The target is holo-[acyl-carrier-protein] synthase from Gammaproteobacteria.

Target sequence: MAIVGLGTDIVEIERISAHVARSGDKLAKRVLTEAEFEIYQQHSQPSRYLAKRFAAKEAAAKALGTGIGRGVSFQHIHIGNTPDGAPTIDFTEGAQQRLTLLNGVVGHISIADEKSYAIATVILESR

Starting binder sequence: SSSFFDYFLKDADDEEIREIFREILRELQKFFSENDGGDAEEFLSLIERELEDIQEIIERVKQ

Structure prediction before any mutation:
């Protein structure tokens, strides 16, 4: 077992709220997959949900070594939860291709938040 | 020589875990300094929770 990627990102939740206030769902549609967007629309704290996914996907892209771009899109990174509420991360398309190039097989993710900030960290494990 | 780093690293016995924590802490310290005016207690609480989660992940992965 080896760690082949690590990324962390922190975001101020109010920055996300301000973007939503100015531009509606434009950021959310860019960042969230279709399934995530449906959850976002029904969420009791939509800006916080979006901030956590934004931080998570930025951290994931850093762990892949590219950042968002160079074939890696927000749409290729899927953030879910186990039944117990722990976050999960899965990759498709360009992000999966980058993971494979790193000899990675699985991603691990942590997400935490407080009043003002959300942080995410992604660790990529090789076989 | 930062006591901030020493505080969070003191319980990390594994050098690989220490390197991972150090990288995460560096990013967080940079963010905190760039956003001066935040609640330091909030930042410390956030950091402690994140590092606990990361340690659990690494221990699980390494077994």
């Amino acid at each position: 077992m080896a760690i082949v990627g690590l990324g962390t990102d922190i975001v101020e939740i109010e920055r996300i709220s301000a973007h939503v206030a100015r531009s509606g769902d434009k950021l959310a549609k860019r960042v969230l997959t279709e399934a995530e967007f449906e959850i976002y629309q029904q969420h009791s704290q939509p800006s916080r949900y979006l901030a956590k996914r934004f931080a998570a996907k930025e951290a994931a892209a850093k762990a892949l070594g590219t950042g968002i771009g160079r074939g890696v899109s927000f749409q290729h990174i899927h953030i879910g939860n186990t039944p117990d509420g722990a976050p999960t991360i899965d990759f498709t398309e360009g992000a999966q291709q980058r993971l494979t190039l790193l000899n990675g097989v699985v991603g691990h993710i942590s997400i935490a938040d407080e009043k003002s900030y959300a942080i995410a960290t992604v660790i990529l494990e090789s076989r | 020589s930062s006591s901030f780093f020493d505080y969070f690293l003191k319980d990390a016995d594994d050098e690989e875990i220490r390197e991972i924590f150090r990288e995460i802490l560096r990013e967080l310290q940079k963010f905190f300094s760039e956003n001066d005016g935040g609640d330091a207690e909030e930042f410390l609480s956030l950091i402690e929770r994140e590092l606990e989660d990361i340690q659990e992940i690494i221990e699980r992965v390494k077994q």

However plausible they seem, the structures and binding effects here are all computed, and none has been measured.

Which direction does binding move with methionine in place of the binder's Ile20 and arginine in place of its Val61? Ile20, on helix 2, rests against the target's Leu6, while Val61, on helix 3, meets the target's Met1, His108 and Glu125.

Result: Downward, by prediction. Met20 keeps Leu6 and adds the target's Ile123. Arg61 forms a salt bridge with Glu125 but leaves Met1 and His108. That may be a poor trade, though either edit could be responsible. The starting design remains the template, the best design so far, on which each step builds.

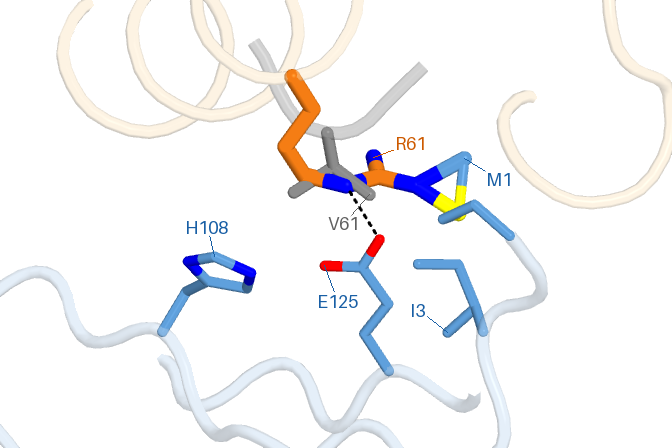
Arginine (orange) in place of Val61 (gray), with the target's Met1, Ile3, His108 and Glu125 in blue. Here and below, any dashes link polar atoms that lie close in one sampled model; some don't hold up in repeat predictions, and the text doesn't count them.

On helix 2, Glu23 lies against the target's Leu6. On helix 3, Glu50 hydrogen-bonds to the target's Ser110 and Thr121 and touches its Ile119. If I may ask, do glutamine in place of Glu23 and serine in place of Glu50 reduce the binder's hold?

Result: No, the predicted hold is about the same, and the template stays. Ser50 loses those hydrogen bonds, while Gln23 gains one to the backbone of Leu6 and further contacts appear elsewhere. Gains may offset losses, or Glu50 may contribute less than it seems to.

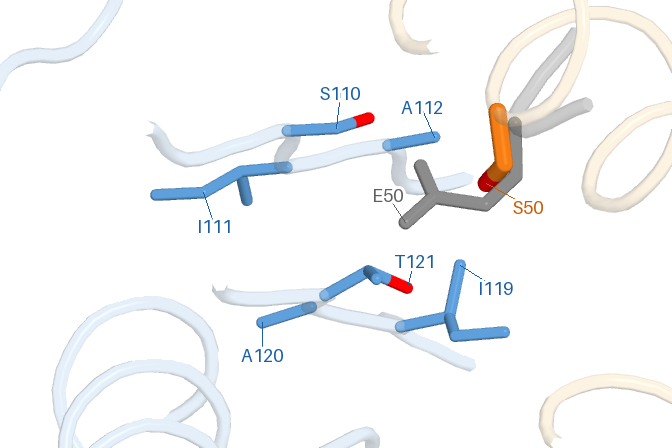
Serine in place of Glu50, near the target's Ser110, Ala112, Ile119 and Thr121.

Would leucine in place of Ile24, a helix 2 residue that sits against the target's Thr121, make the binder better?

Result: Probably not; it looks worse in the model and is dropped. Leu24 contacts the target's Thr8 instead, and the binder's Leu28 loses the target's Ile119. Moving the side chain's branch point may disturb the neighboring packing.

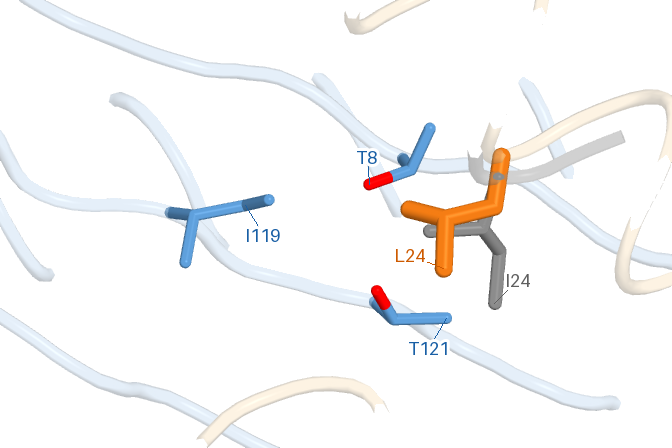
Leucine in place of Ile24, with the target's Thr8, Ile119 and Thr121.

Ile57, on helix 3, nestles against the target's His108 and Ile123. Is glutamate in place of Ile57 something I'd regret ordering?

Result: Probably; predicted binding gets far worse, so Ile57 stays. The binder can no longer be placed reliably, which leaves no new contacts to read. A likely cause is the cost of stripping water from a charge pushed into a hydrophobic contact.

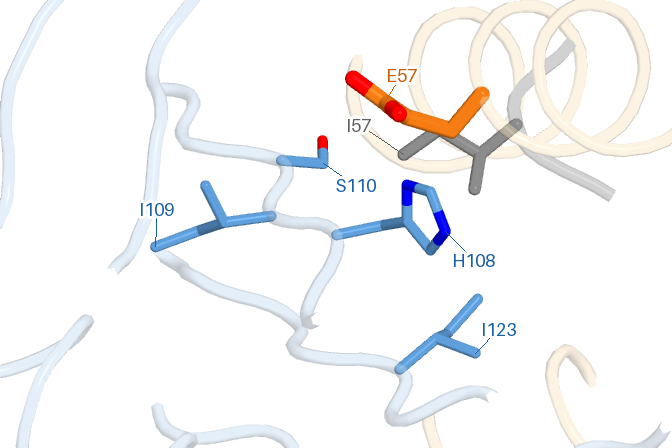
Glutamate in place of Ile57, with the target's His108, Ser110 and Ile123.

Which way does binding move with valine in place of Ile24, the residue against the target's Thr121?

Result: Upward, the model says, and Val24 enters the template. It settles against the target's Thr8. Leucine reaches Thr8 too, so that contact alone cannot explain the gain. A compact side chain branched close to the backbone probably fits this space better.

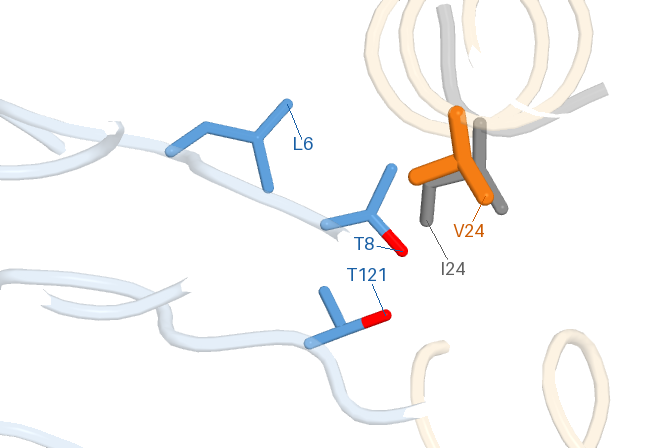
Valine in place of Ile24, beside the target's Leu6, Thr8 and Thr121.

Val61 touches the target's Met1, His108 and Glu125. Forgive my asking, but does isoleucine in place of Val61 loosen the hold?

Result: No, the computed hold becomes firmer, and Ile61 is carried forward. Its partners are the same, so the extra carbon may simply fill the space between them more snugly.

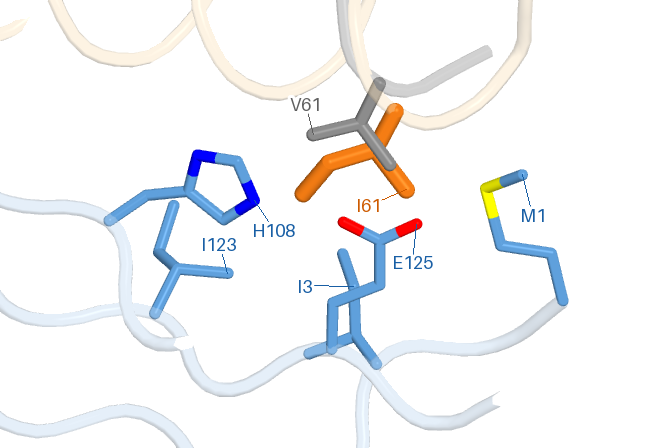
Isoleucine in place of Val61, among the target's Met1, His108 and Glu125.

Would tyrosine in place of Ile61, which now sits among the target's Met1, His108 and Glu125, improve the binder?

Result: Probably not; the prediction is worse, and Ile61 stays. Tyr61 only grazes Met1 and Glu125 and loses His108. The large, rigid ring seems unable to settle where isoleucine does.

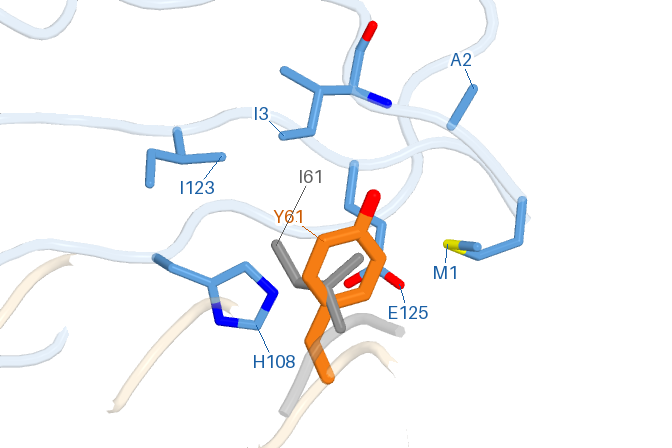
Tyrosine in place of Ile61, with the target's Met1, His108 and Glu125.

Back on helix 2, Ile20 leans on the target's Leu6. Would I regret ordering valine in place of Ile20?

Result: Not really; expected binding is about unchanged, and the template keeps isoleucine. Val20 still reaches Leu6, which suggests that this contact can spare a carbon.

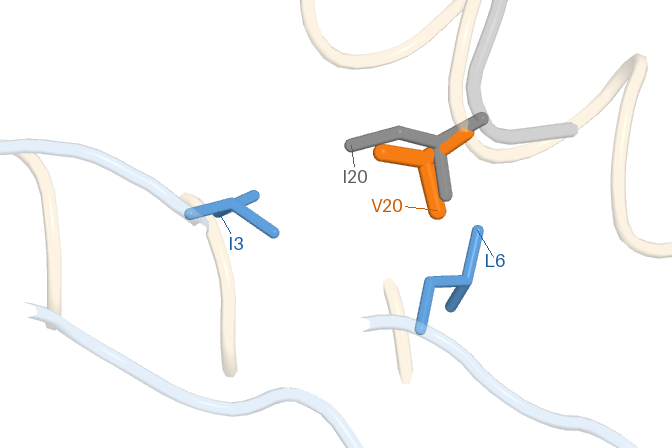
Valine in place of Ile20, near the target's Ile3 and Leu6.

Where does binding go with lysine in place of Ile61, whose target partners are Met1, His108 and Glu125?

Result: Downward, as computed, so the edit is dropped. Lys61 keeps those partners and even adds a salt bridge to Glu125. The bridge may not repay the cost of desolvating a charge and pinning down a flexible chain. A longer list of contacts need not mean a better design.

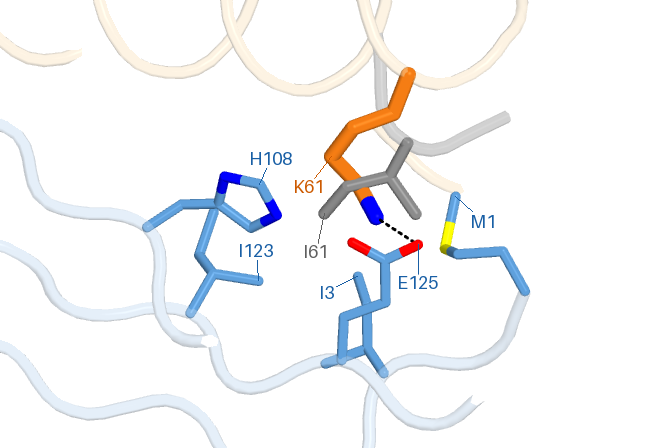
Lysine in place of Ile61, with the target's Met1, His108 and Glu125.

In the template, Ile58 on helix 3 only brushes the target's Ile3 and Ile123. May I ask whether lysine in place of Ile58 weakens the hold?

Result: Yes, the predicted hold is greatly reduced, and Ile58 stays. Lys58 makes no lasting contact with the target. Losing such light contacts hardly explains so large a drop; perhaps isoleucine also supports the packing of the binder's own helices.

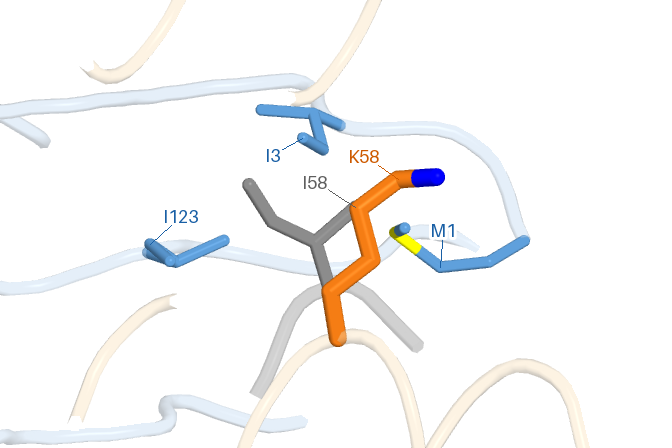
Lysine in place of Ile58, near the target's Met1, Ile3 and Ile123.

Glu16, on helix 2, skims the target's Ile3. Leu46, on helix 3, is surrounded by the target's Ala112, Asp113, Glu114, Tyr117 and Ile119. Would serine in place of Glu16 and tyrosine in place of Leu46 make a better binder?

Result: Probably not; the pair looks far worse in the model and is discarded. No dependable bound arrangement emerges. Tyrosine crowding the site that leucine fills is the natural suspect, but this step cannot separate the edits.

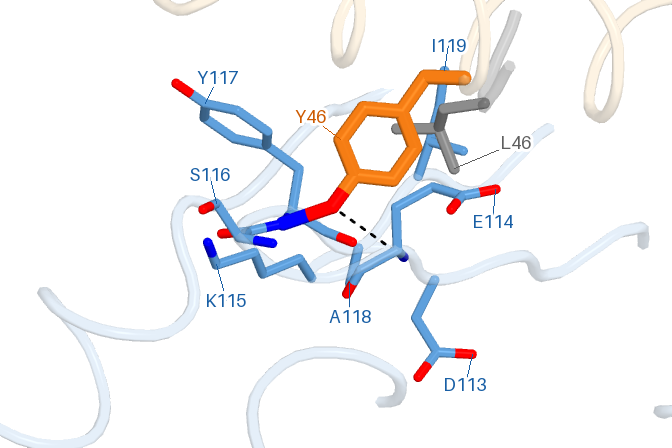
Tyrosine in place of Leu46, with the target's Asp113, Glu114, Tyr117 and Ile119.

Gly37, in a binder loop, has no regular partner on the target. Glu42, on helix 3, lies along the target's Glu114 to Tyr117, hydrogen-bonding to Ser116 and the backbone of Lys115. Are proline in place of Gly37 and arginine in place of Glu42 edits I'd regret ordering?

Result: No, predicted binding improves, and both join the template. Pro37 lightly touches Tyr117. Arg42 gives up the old hydrogen bonds, lies against Glu114 and Lys115, and forms a salt bridge with Glu114. Meanwhile the binder's Ser45 loses its hydrogen bond to Glu114, and its Arg49 loses a salt bridge there. Arginine may suit this acidic neighbor better, and proline may stiffen the loop, but neither can be credited alone.

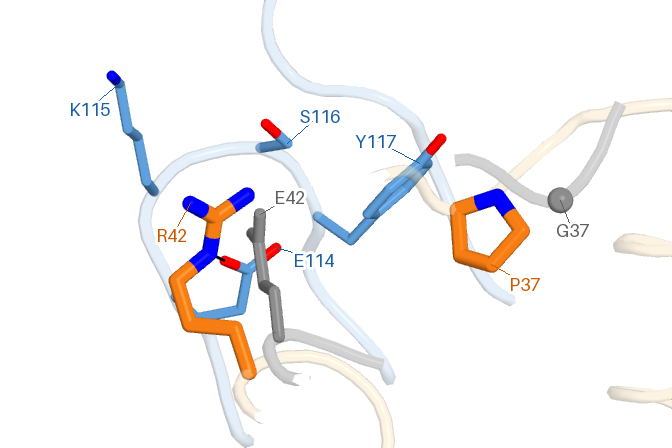
Arginine in place of Glu42 and proline in place of Gly37, with the target's Glu114, Lys115, Ser116 and Tyr117.

Which direction does binding move with methionine in place of Ile20, this time alone? The isoleucine still rests on the target's Leu6.

Result: Downward, by prediction, so Ile20 stays. Met20 also touches Leu6, and the binder's Ile58 now sits against the target's Ile3, so the contacts don't explain the loss. Since valine is tolerated, the position may prefer a stiff, branched side chain to a flexible one.

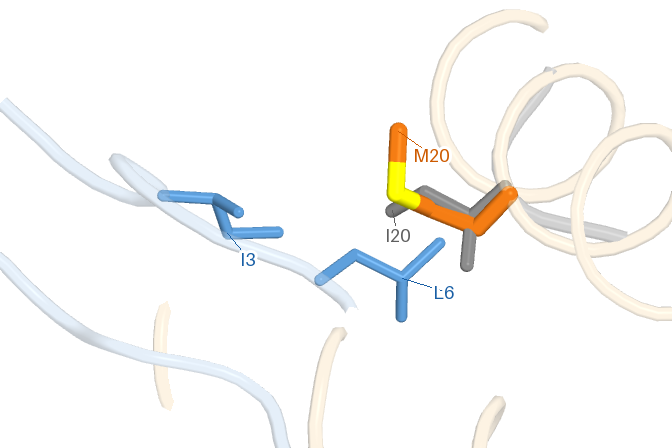
Methionine in place of Ile20, beside the target's Ile3 and Leu6.

Glu16 makes only glancing contact with the target's Ile3. If you'll allow the question, does leucine in place of Glu16 reduce the hold?

Result: No, the modelled hold is essentially unaffected, and the template stands. Leu16 makes fuller contact with Ile3, but this spot may be too peripheral to matter much.

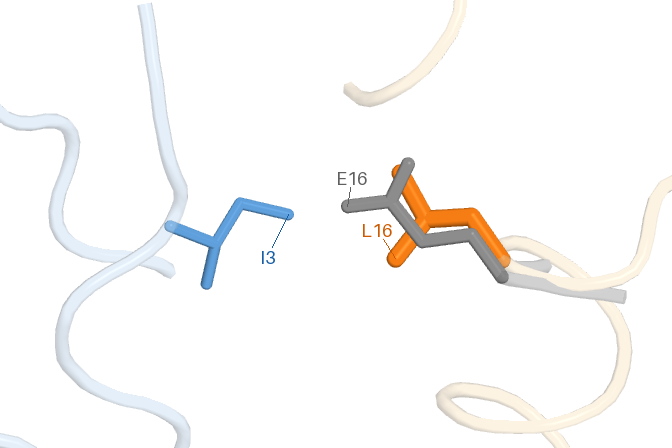
Leucine in place of Glu16, next to the target's Ile3.

Near the end of helix 3, the binder's Lys62 just reaches the target's Met1. Would arginine in place of Lys62 make the binder better?

Result: Probably not; the prediction looks unchanged, and lysine stays. Arg62 lies more fully against Met1, but one long, positive side chain appears to serve as well as another here.

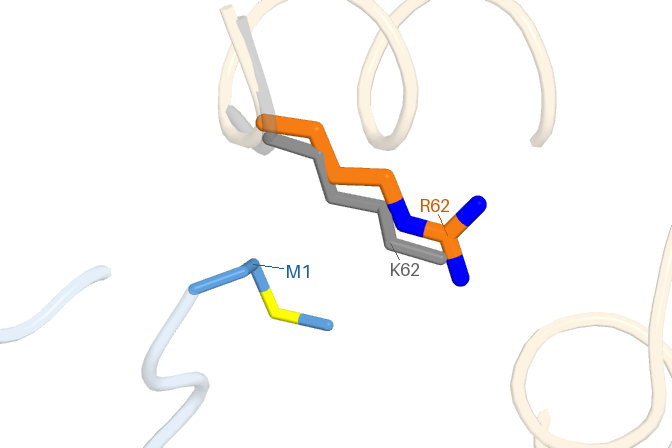
Arginine in place of the binder's Lys62, next to the target's Met1.

Val24 sits against the target's Thr8. Is alanine in place of Val24 an order I'd regret?

Result: Probably; computed binding gets far worse, and Val24 is kept. Ala24 scarcely reaches the target's Leu6 and Thr8, and contacts gained elsewhere do not rescue it. Alanine likely leaves a gap in a space that valine fills and that isoleucine and leucine crowd.

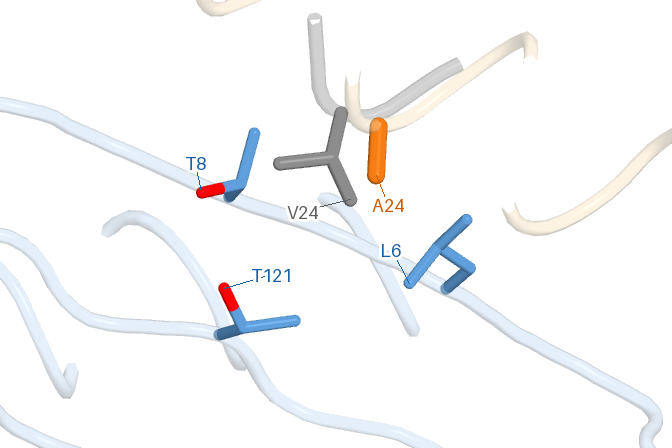
Alanine in place of Val24, with the target's Leu6, Thr8 and Thr121.

On helix 3, Glu52 has no persistent target contact, while Ile54 touches the target's Thr121. Which way does binding move with glutamine in place of Glu52 and valine in place of Ile54?

Result: Nowhere; the prediction stays about flat, and neither edit is adopted. Gln52 remains off the target and Val54 keeps Thr121, so the pair apparently changes little that the target feels.

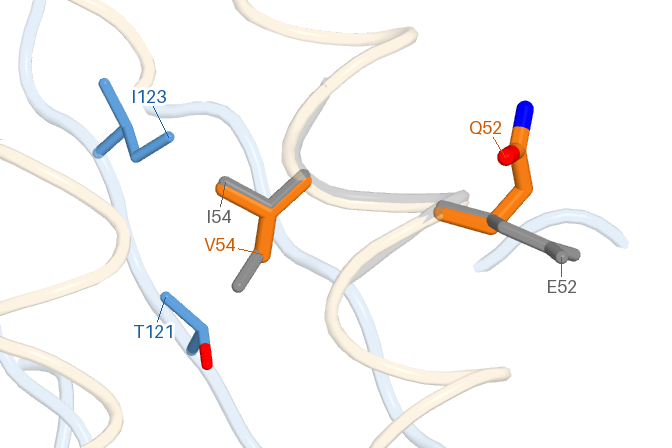
Valine in place of Ile54 and glutamine in place of Glu52, with the target's Thr121 and Ile123.

The best design overall is the template carrying Val24, Pro37, Arg42 and Ile61. It is predicted to be far better than the start, and its interface is modelled with confidence.

Final binder sequence: SSSFFDYFLKDADDEEIREIFREVLRELQKFFSENDPGDAERFLSLIERELEDIQEIIERIKQ

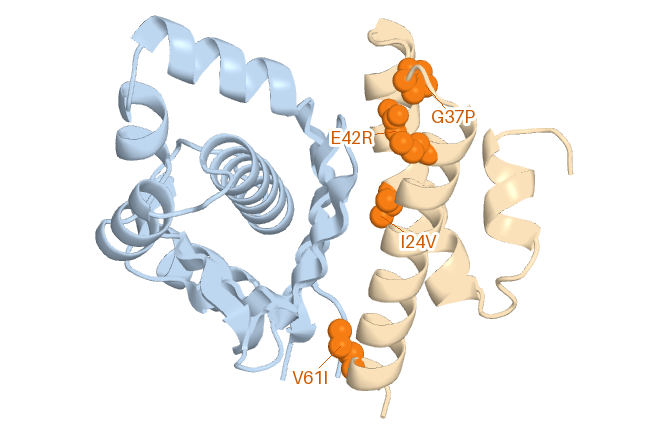
The final complex, with the target pale blue, the binder pale orange and the side chains that differ from the start as orange spheres.

So what does this target want from a binder? The predictions favor two helices laying well-fitted hydrophobic side chains across its strands. On helix 2, Leu28, Phe31 and Phe32, which no step varies, cover the target's Ile10, Tyr117 and Ile119. Position 20 does best with isoleucine or valine against the target's Leu6, and position 24 with valine against its Thr8. On helix 3, the predictions favor keeping Leu46 by the target's Tyr117 and Ile119, Ile57 on its His108 and Ile123, and Ile58 alongside, with Ile61 among the target's Met1, His108 and Glu125.

Polar contacts complete the modelled interface. The binder's Glu27 pairs with the target's Lys62, and its Glu50 and Asp53 hydrogen-bond to the target's Ser110, though serine at 50 is tolerated together with Gln23. Arg42, facing the target's Glu114, is favored in the company of Pro37. Binder positions 16, 52, 54 and 62 also show some latitude.

The predictions warn against glutamate at 57, lysine at 58, and lysine or tyrosine at 61, even where a salt bridge is on offer. They also disfavor methionine at 20, leucine and especially alanine at 24, and probably a bulky ring at 46. At these hydrophobic positions, matching size and shape appears to count for more than adding contacts.